A phenylalanine on a loop of putative echinoidin isoform X1, from Aspidochirotida, lies at the heart of the site considered here for a 66-residue minibinder. All structures and outcomes described are computational predictions, untested by experiment.

The target sequence is: MKLWWLAITCLYLNGLIKAIPLSNEGSLSSRCVPGWTFWGSHCYRFFSNHQMEWFDAERFCNQFGTIYEGAEDQLAHLVSIHSELENMFVRSLWEGVSETIHGHRRNCWIGLNDVRKEGDFVWSDRTTYDYFRWKIQQPNNKGGHQNCVALSDADSGTFMGGSWDDGRCTLVLPFMCKMLPVYIAPPR

The binder starts as: MKLKAEMRGGRLIFYNEDGSPLIILKASPKMARLSPEEVREIARENSDLDVEEFYDFLYELIKKYS

Structure prediction before any mutation:
Amino acid sequence: MKLWWLAITCLYLNGLIKAIPLSNEGSLSSRCVPGWTFWGSHCYRFFSNHQMEWFDAERFCNQFGTIYEGAEDQLAHLVSIHSELENMFVRSLWEGVSETIHGHRRNCWIGLNDVRKEGDFVWSDRTTYDYFRWKIQQPNNKGGHQNCVALSDADSGTFMGGSWDDGRCTLVLPFMCKMLPVYIAPPR
Amino acid sequence: MKLKAEMRGGRLIFYNEDGSPLIILKASPKMARLSPEEVREIARENSDLDVEEFYDFLYELIKKYS
């Protein structure tokens, strides 16, 4: 019941996000800036209409921060994923916001990469690589140049199946950012 | 919505109408050299955007001053 309600709410809001004005309604605006979705203890935004190479996307995410006077700065990064529930949420957000162009959904950059050392996957936000959801037969580093990771359509035989695929870091793709919530205090 | 902004402490801050922070950007060196008047003009020229238009504007702004 609760999972179904959250899924409906997520799809409904994502499907109508363009029509929803920026507002201070309830807990979403009090935990995340407008246009970001609160889940768990973080805020997420899929940038479906802006496409970049992986490193540029990471640098773009890093422009957003949670800053409060006297608090330690925390920057947004390409999304990291640490549980099955987080993966389901991230996929739901990506799939719910994505525009299908010519019957195809664009892959979405996430923070996982082995750029520094082949086979040594790390998140760009430096969180522990403690969970994975690769597509069948992935990662395969096809051609020896696929060091960055994207969401792609899941293996069709499983709803909770793998959806991570390694690709060339120079592919121009939409991307998803993740950051800590911004404390939205009363006027300073 | 009337958009207001200021550069403060190496950050470009956009505000809601009620004065609370709407979004905070870490300013690049190029962005940090914007004058107060330039910042106000950028905000004025980009008022009355819906959420997706606002993020399109942010994308172009960050790209221009990267």

That phenylalanine, Phe64, is initially surrounded by Ile23 and Leu25 from the binder's third strand and by Tyr55 and Leu58 from its third helix. Each design is compared with the parent sequence, meaning the best one so far, and its changes are carried forward only if it improves on that parent.

Relative to the starting sequence, the design with R11W and I24V is predicted to bind better. In the second strand, Arg11 touches only the target's Ile67, whereas the broad tryptophan ring also reaches Gly65, Asp73 and Leu75. Binder Val24 keeps the isoleucine's contact with Ile67, the pose shifts, and binder Lys26 gains a salt bridge to target Asp73. Greater burial of the target loop may explain the gain, though neither change can be credited alone. Both are kept.

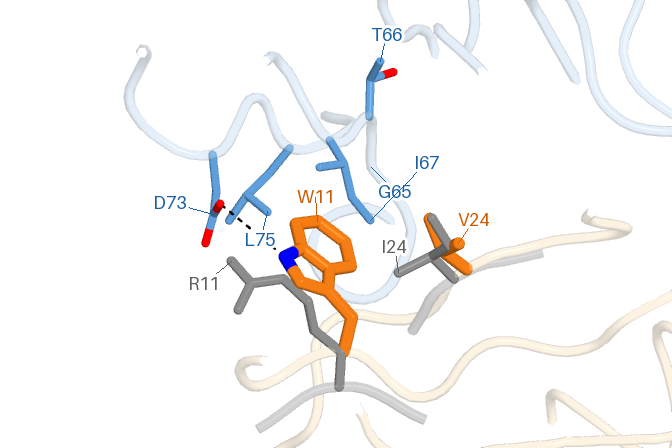
R11W and I24V beside target Gly65, Ile67, Asp73 and Leu75, with old side chains in gray, new ones in orange and target residues in blue. In every panel, a dashed line is a polar contact in that particular model; the text follows the consensus of the predictions, so the two can differ.

After Y59Q, the predicted affinity is much lower. Tyr59, in the third helix, lies against the target's His50, Met52 and Phe60. Glutamine presumably cannot replace a flat ring among these aromatic and sulfur-bearing side chains, and no reliable binding pose emerges.

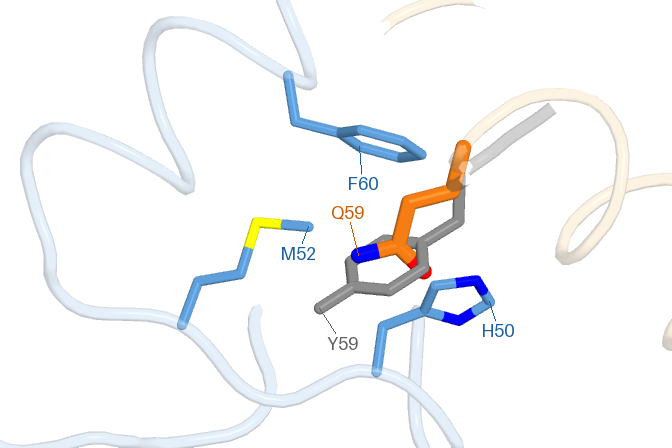
Y59Q with target His50, Met52 and Phe60.

Modeling suggests that, upon L3I, the binder gains a great deal of affinity. Neither residue at this first-strand position touches the target consistently, so contacts do not explain the result. The pose shifts, perhaps because isoleucine, whose β-branched side chain suits strands, adjusts the binder's own fold. Ile3 joins the parent sequence.

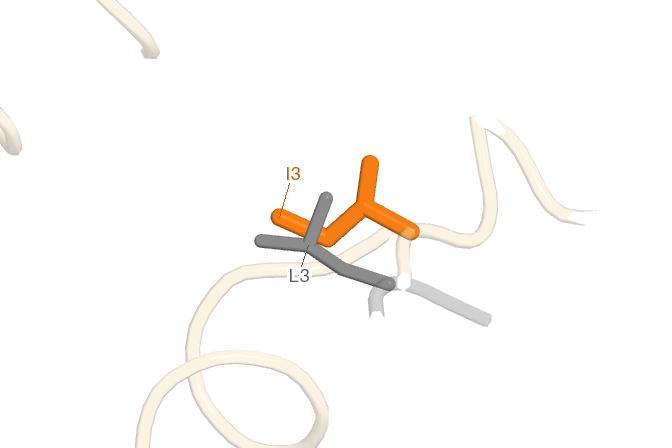
L3I, with no target residue near enough to draw.

The predicted effect of I23M is weaker binding. Methionine preserves the third strand's contact with target Phe64 and adds one with Val33. In this setting, the extra reach may not repay the cost of ordering a more flexible side chain.

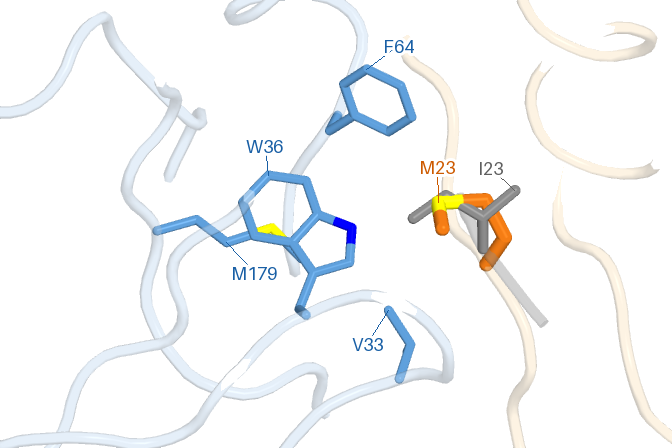
I23M with target Val33, Trp36, Phe64 and Met179.

The next change modeled is N16T, and it appears to leave binding about the same. Neither asparagine nor threonine at this second-strand position makes lasting contact with the target, and the parent sequence keeps Asn16.

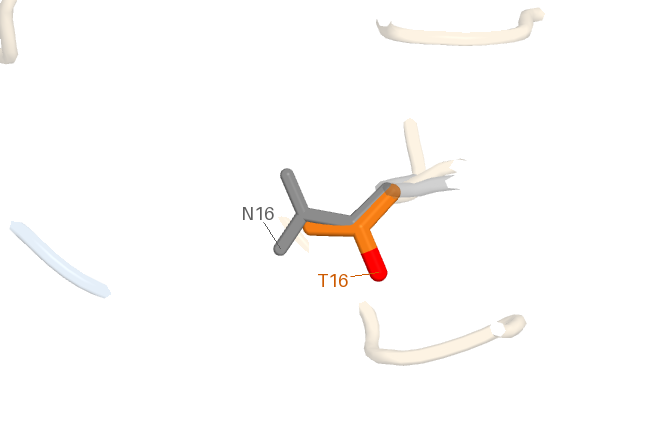
N16T, with the old binder superimposed on the new pose and no target residue within drawing range.

With K26S and D56G on the binder, predicted binding falls sharply. Lys26, in the third strand, rests against target Gln63, shares a backbone hydrogen bond with it and pairs with the charge of Asp73. Binder Asp56 hydrogen-bonds to target His50. The design cannot be placed with confidence. Serine lacks lysine's reach and glycine tends to loosen helices, so either change could be responsible.

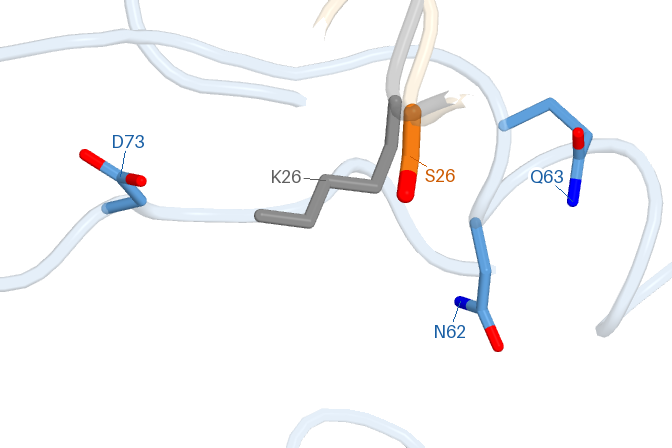
K26S with target Asn62, Gln63 and Asp73.

Relative to the parent sequence, the V51A design is expected to bind far worse. Val51, in the third helix, only grazes the target's Pro34, Gly35 and Arg45, yet with alanine the pose becomes uncertain. Such light contacts hardly account for the loss, and the valine may also help seat its helix within the binder.

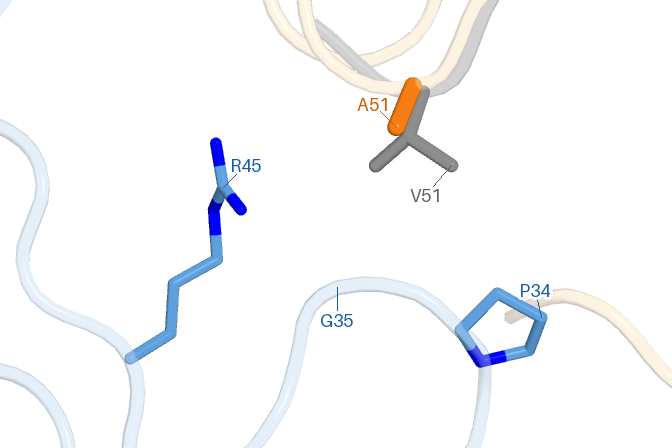
V51A superimposed on the earlier pose, with target Pro34, Gly35 and Arg45.

After R8Y and Y55E, the expected affinity is much lower. Arg8, in the first strand, has no regular partner on the target. Tyr55, however, hydrogen-bonds to target Trp36 and the backbone of Pro34 while nestling among Arg45, Phe47 and Phe64. Glutamate would put a charge into this largely aromatic pocket, a plausible reason that no dependable complex is found, although the two changes are not separated.

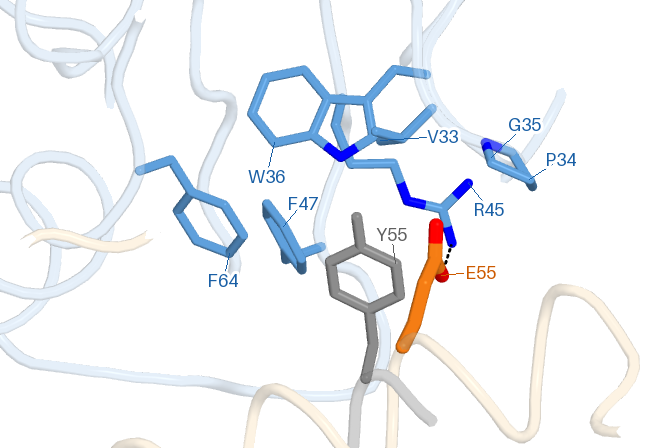
Y55E with target Pro34, Trp36, Arg45, Phe47 and Phe64.

Modeling suggests that K26L raises the binder's affinity. Leucine gives up the salt bridge to target Asp73, keeps both interactions with Gln63 and adds a nonpolar contact with Leu75. Elsewhere, binder Ile13 and Val24 now meet target Ile184, and Val24 forms a backbone hydrogen bond with target Gly65. Better strand pairing and hydrophobic burial seem to outweigh the lost charge pair, and Leu26 is carried forward.

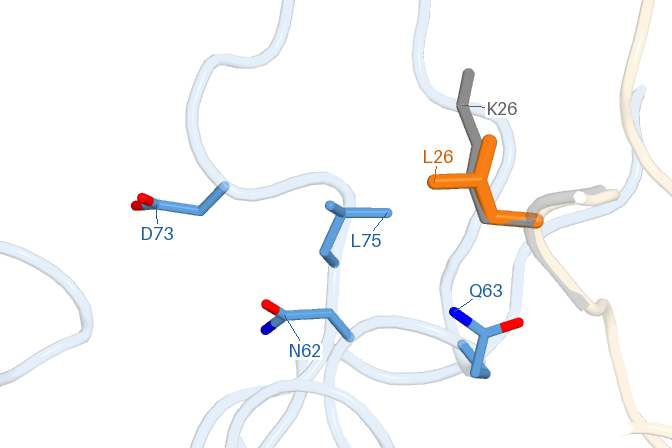
K26L with target Asn62, Gln63, Asp73 and Leu75.

The expected effect of I23M on this new parent sequence is that binding weakens. Methionine, like isoleucine, touches only target Phe64. Binder Tyr15 gains contact with target Ile184, binder Pro21 trades target Val33 for Val182, and binder Tyr55 recovers a hydrogen bond to the target's Pro34 backbone. These rearrangements do not explain the decline.

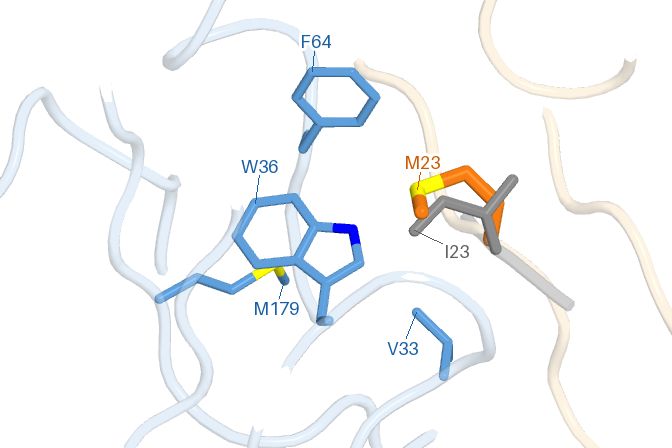
I23M beside target Val33, Trp36, Phe64 and Met179.

Modeled together, L26A and Y55E appear to impair binding severely. Alanine is probably too short to replace leucine against target Gln63 and Leu75, while glutamate removes the ring that engages target Trp36, Arg45, Phe47 and Phe64. No convincing pose remains. Both designs containing Y55E thus fare badly, which implicates that change without isolating it.

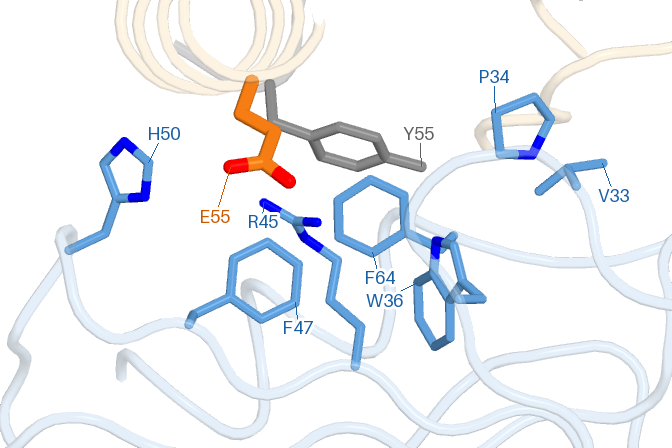
Y55E superimposed on the earlier pose, with target Trp36, Arg45, Phe47 and Phe64.

With L26F on the binder, computed binding drops far below that of the parent sequence. The backbone hydrogen bond to target Gln63 survives, but the packing against Gln63 and Leu75 disappears. Binder Arg8, Ile13 and Pro21 also lose contacts with target Ala185, Ile184 and Val33, respectively, although binder Tyr55 regains its bond to target Pro34. The rigid ring seems to fit poorly where leucine fits well, suggesting that shape matters here as well as hydrophobicity.

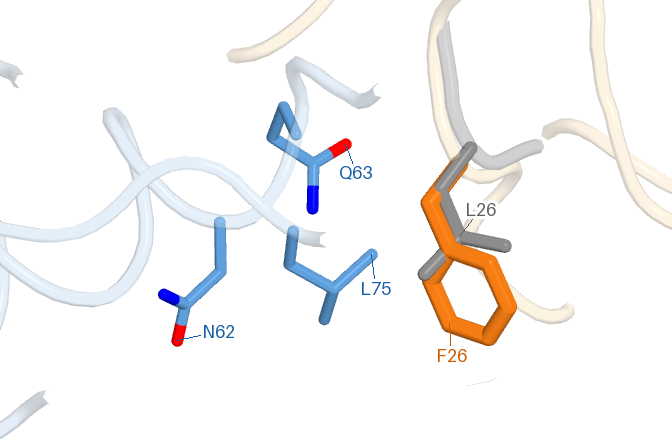
L26F with target Asn62, Gln63 and Leu75.

Relative to the parent sequence, the L58M design is predicted to bind worse. Leu58, in the third helix, now only brushes target Phe64, and methionine makes fuller contact. That does not account for a loss, which may instead reflect poorer packing inside the binder.

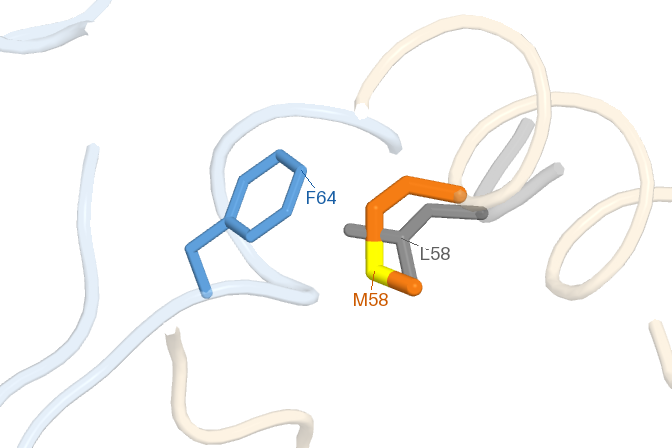
L58M with target Phe64.

After E52L and L58M, the predicted affinity is much lower. Glu52, in the third helix, forms a salt bridge with target Arg45 that leucine cannot make, and Leu58 is again replaced at the edge of target Phe64. The binder's placement becomes unreliable. Since L58M alone does less harm, losing the charge pair probably adds to the damage.

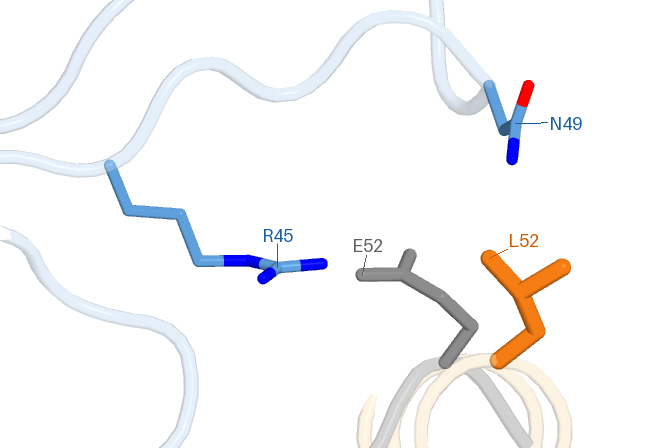
E52L superimposed on the earlier pose, with target Arg45 and Asn49.

Modeling suggests that, upon Y59N and I62Y, the binder loses much of its affinity. Asparagine removes the ring that covers target His50, Met52 and Phe60, while tyrosine adds bulk one helical turn along, where Ile62 meets target Phe60 and Gln63. No well-defined complex results. The Y59Q design suggests that losing the ring could suffice, leaving the effect of I62Y unknown.

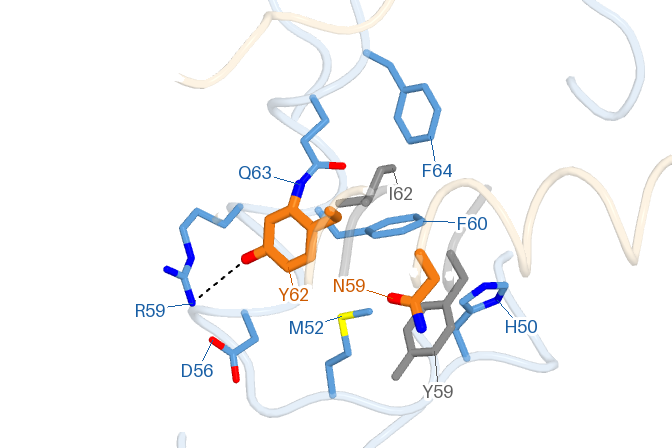
Y59N and I62Y with target His50, Met52, Phe60 and Gln63.

The predicted effect of G9D with I23M is stronger binding. Loop position 9 makes no persistent target contact as either glycine or aspartate. Where Ile23 touches only target Phe64, Met23 now also reaches Trp36 and Val182. Because I23M alone is unfavorable on the same parent, Asp9 may help in its own right or may alter the loop so that methionine fits differently. Without a design carrying G9D alone, these explanations cannot be told apart. Both changes are kept.

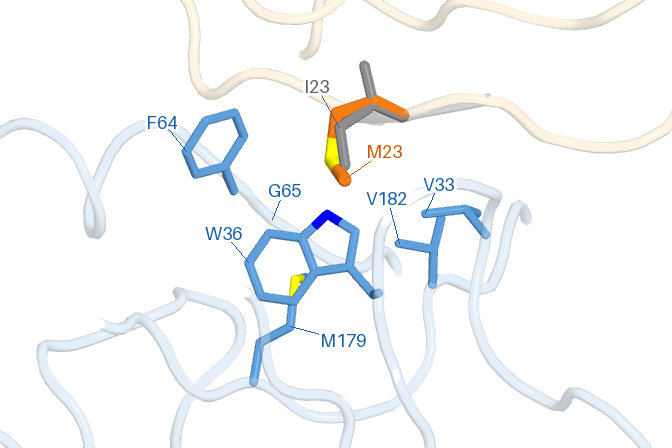
I23M with target Val33, Trp36, Phe64, Gly65, Met179 and Val182.

This design is the best overall. It carries L3I, G9D, R11W, I23M, I24V and K26L, and is predicted to bind far better than the starting sequence.

Its sequence is: MKIKAEMRDGWLIFYNEDGSPLMVLLASPKMARLSPEEVREIARENSDLDVEEFYDFLYELIKKYS

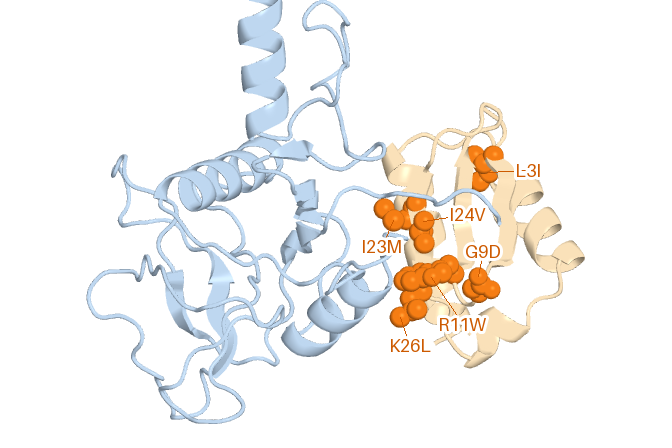
The whole final complex, with the target in pale blue, the binder in pale orange and side chains that differ from the start as orange spheres.

The predictions favor a binder that encloses the target's Phe64 between a strand and a helix. On the strand, binder positions 24 and 26 form backbone hydrogen bonds with target Gly65 and Gln63, within a run of nonpolar side chains from 22 to 26. Leucine is preferred at 26, where it reaches target Leu75, and methionine is favored over isoleucine at 23 only in the company of Asp9. The binder's Trp11, Ile13, Tyr15 and Pro21 extend this nonpolar face across target Ile67, Leu75 and Ile184, while Ile3 appears to help from outside the interface.

On the binder's helix, the predictions favor tyrosines at 55 and 59 for the aromatic patches around target Phe47 and Phe60, valine at 51, leucine at 58, and an acidic residue at 52 opposite target Arg45. Binder Asp56 and Ile62 keep their contacts, though neither is tested alone. The predictions argue against replacing the tyrosines with smaller polar residues, trimming Val51, placing phenylalanine at 26, or assuming that an added contact means a better design.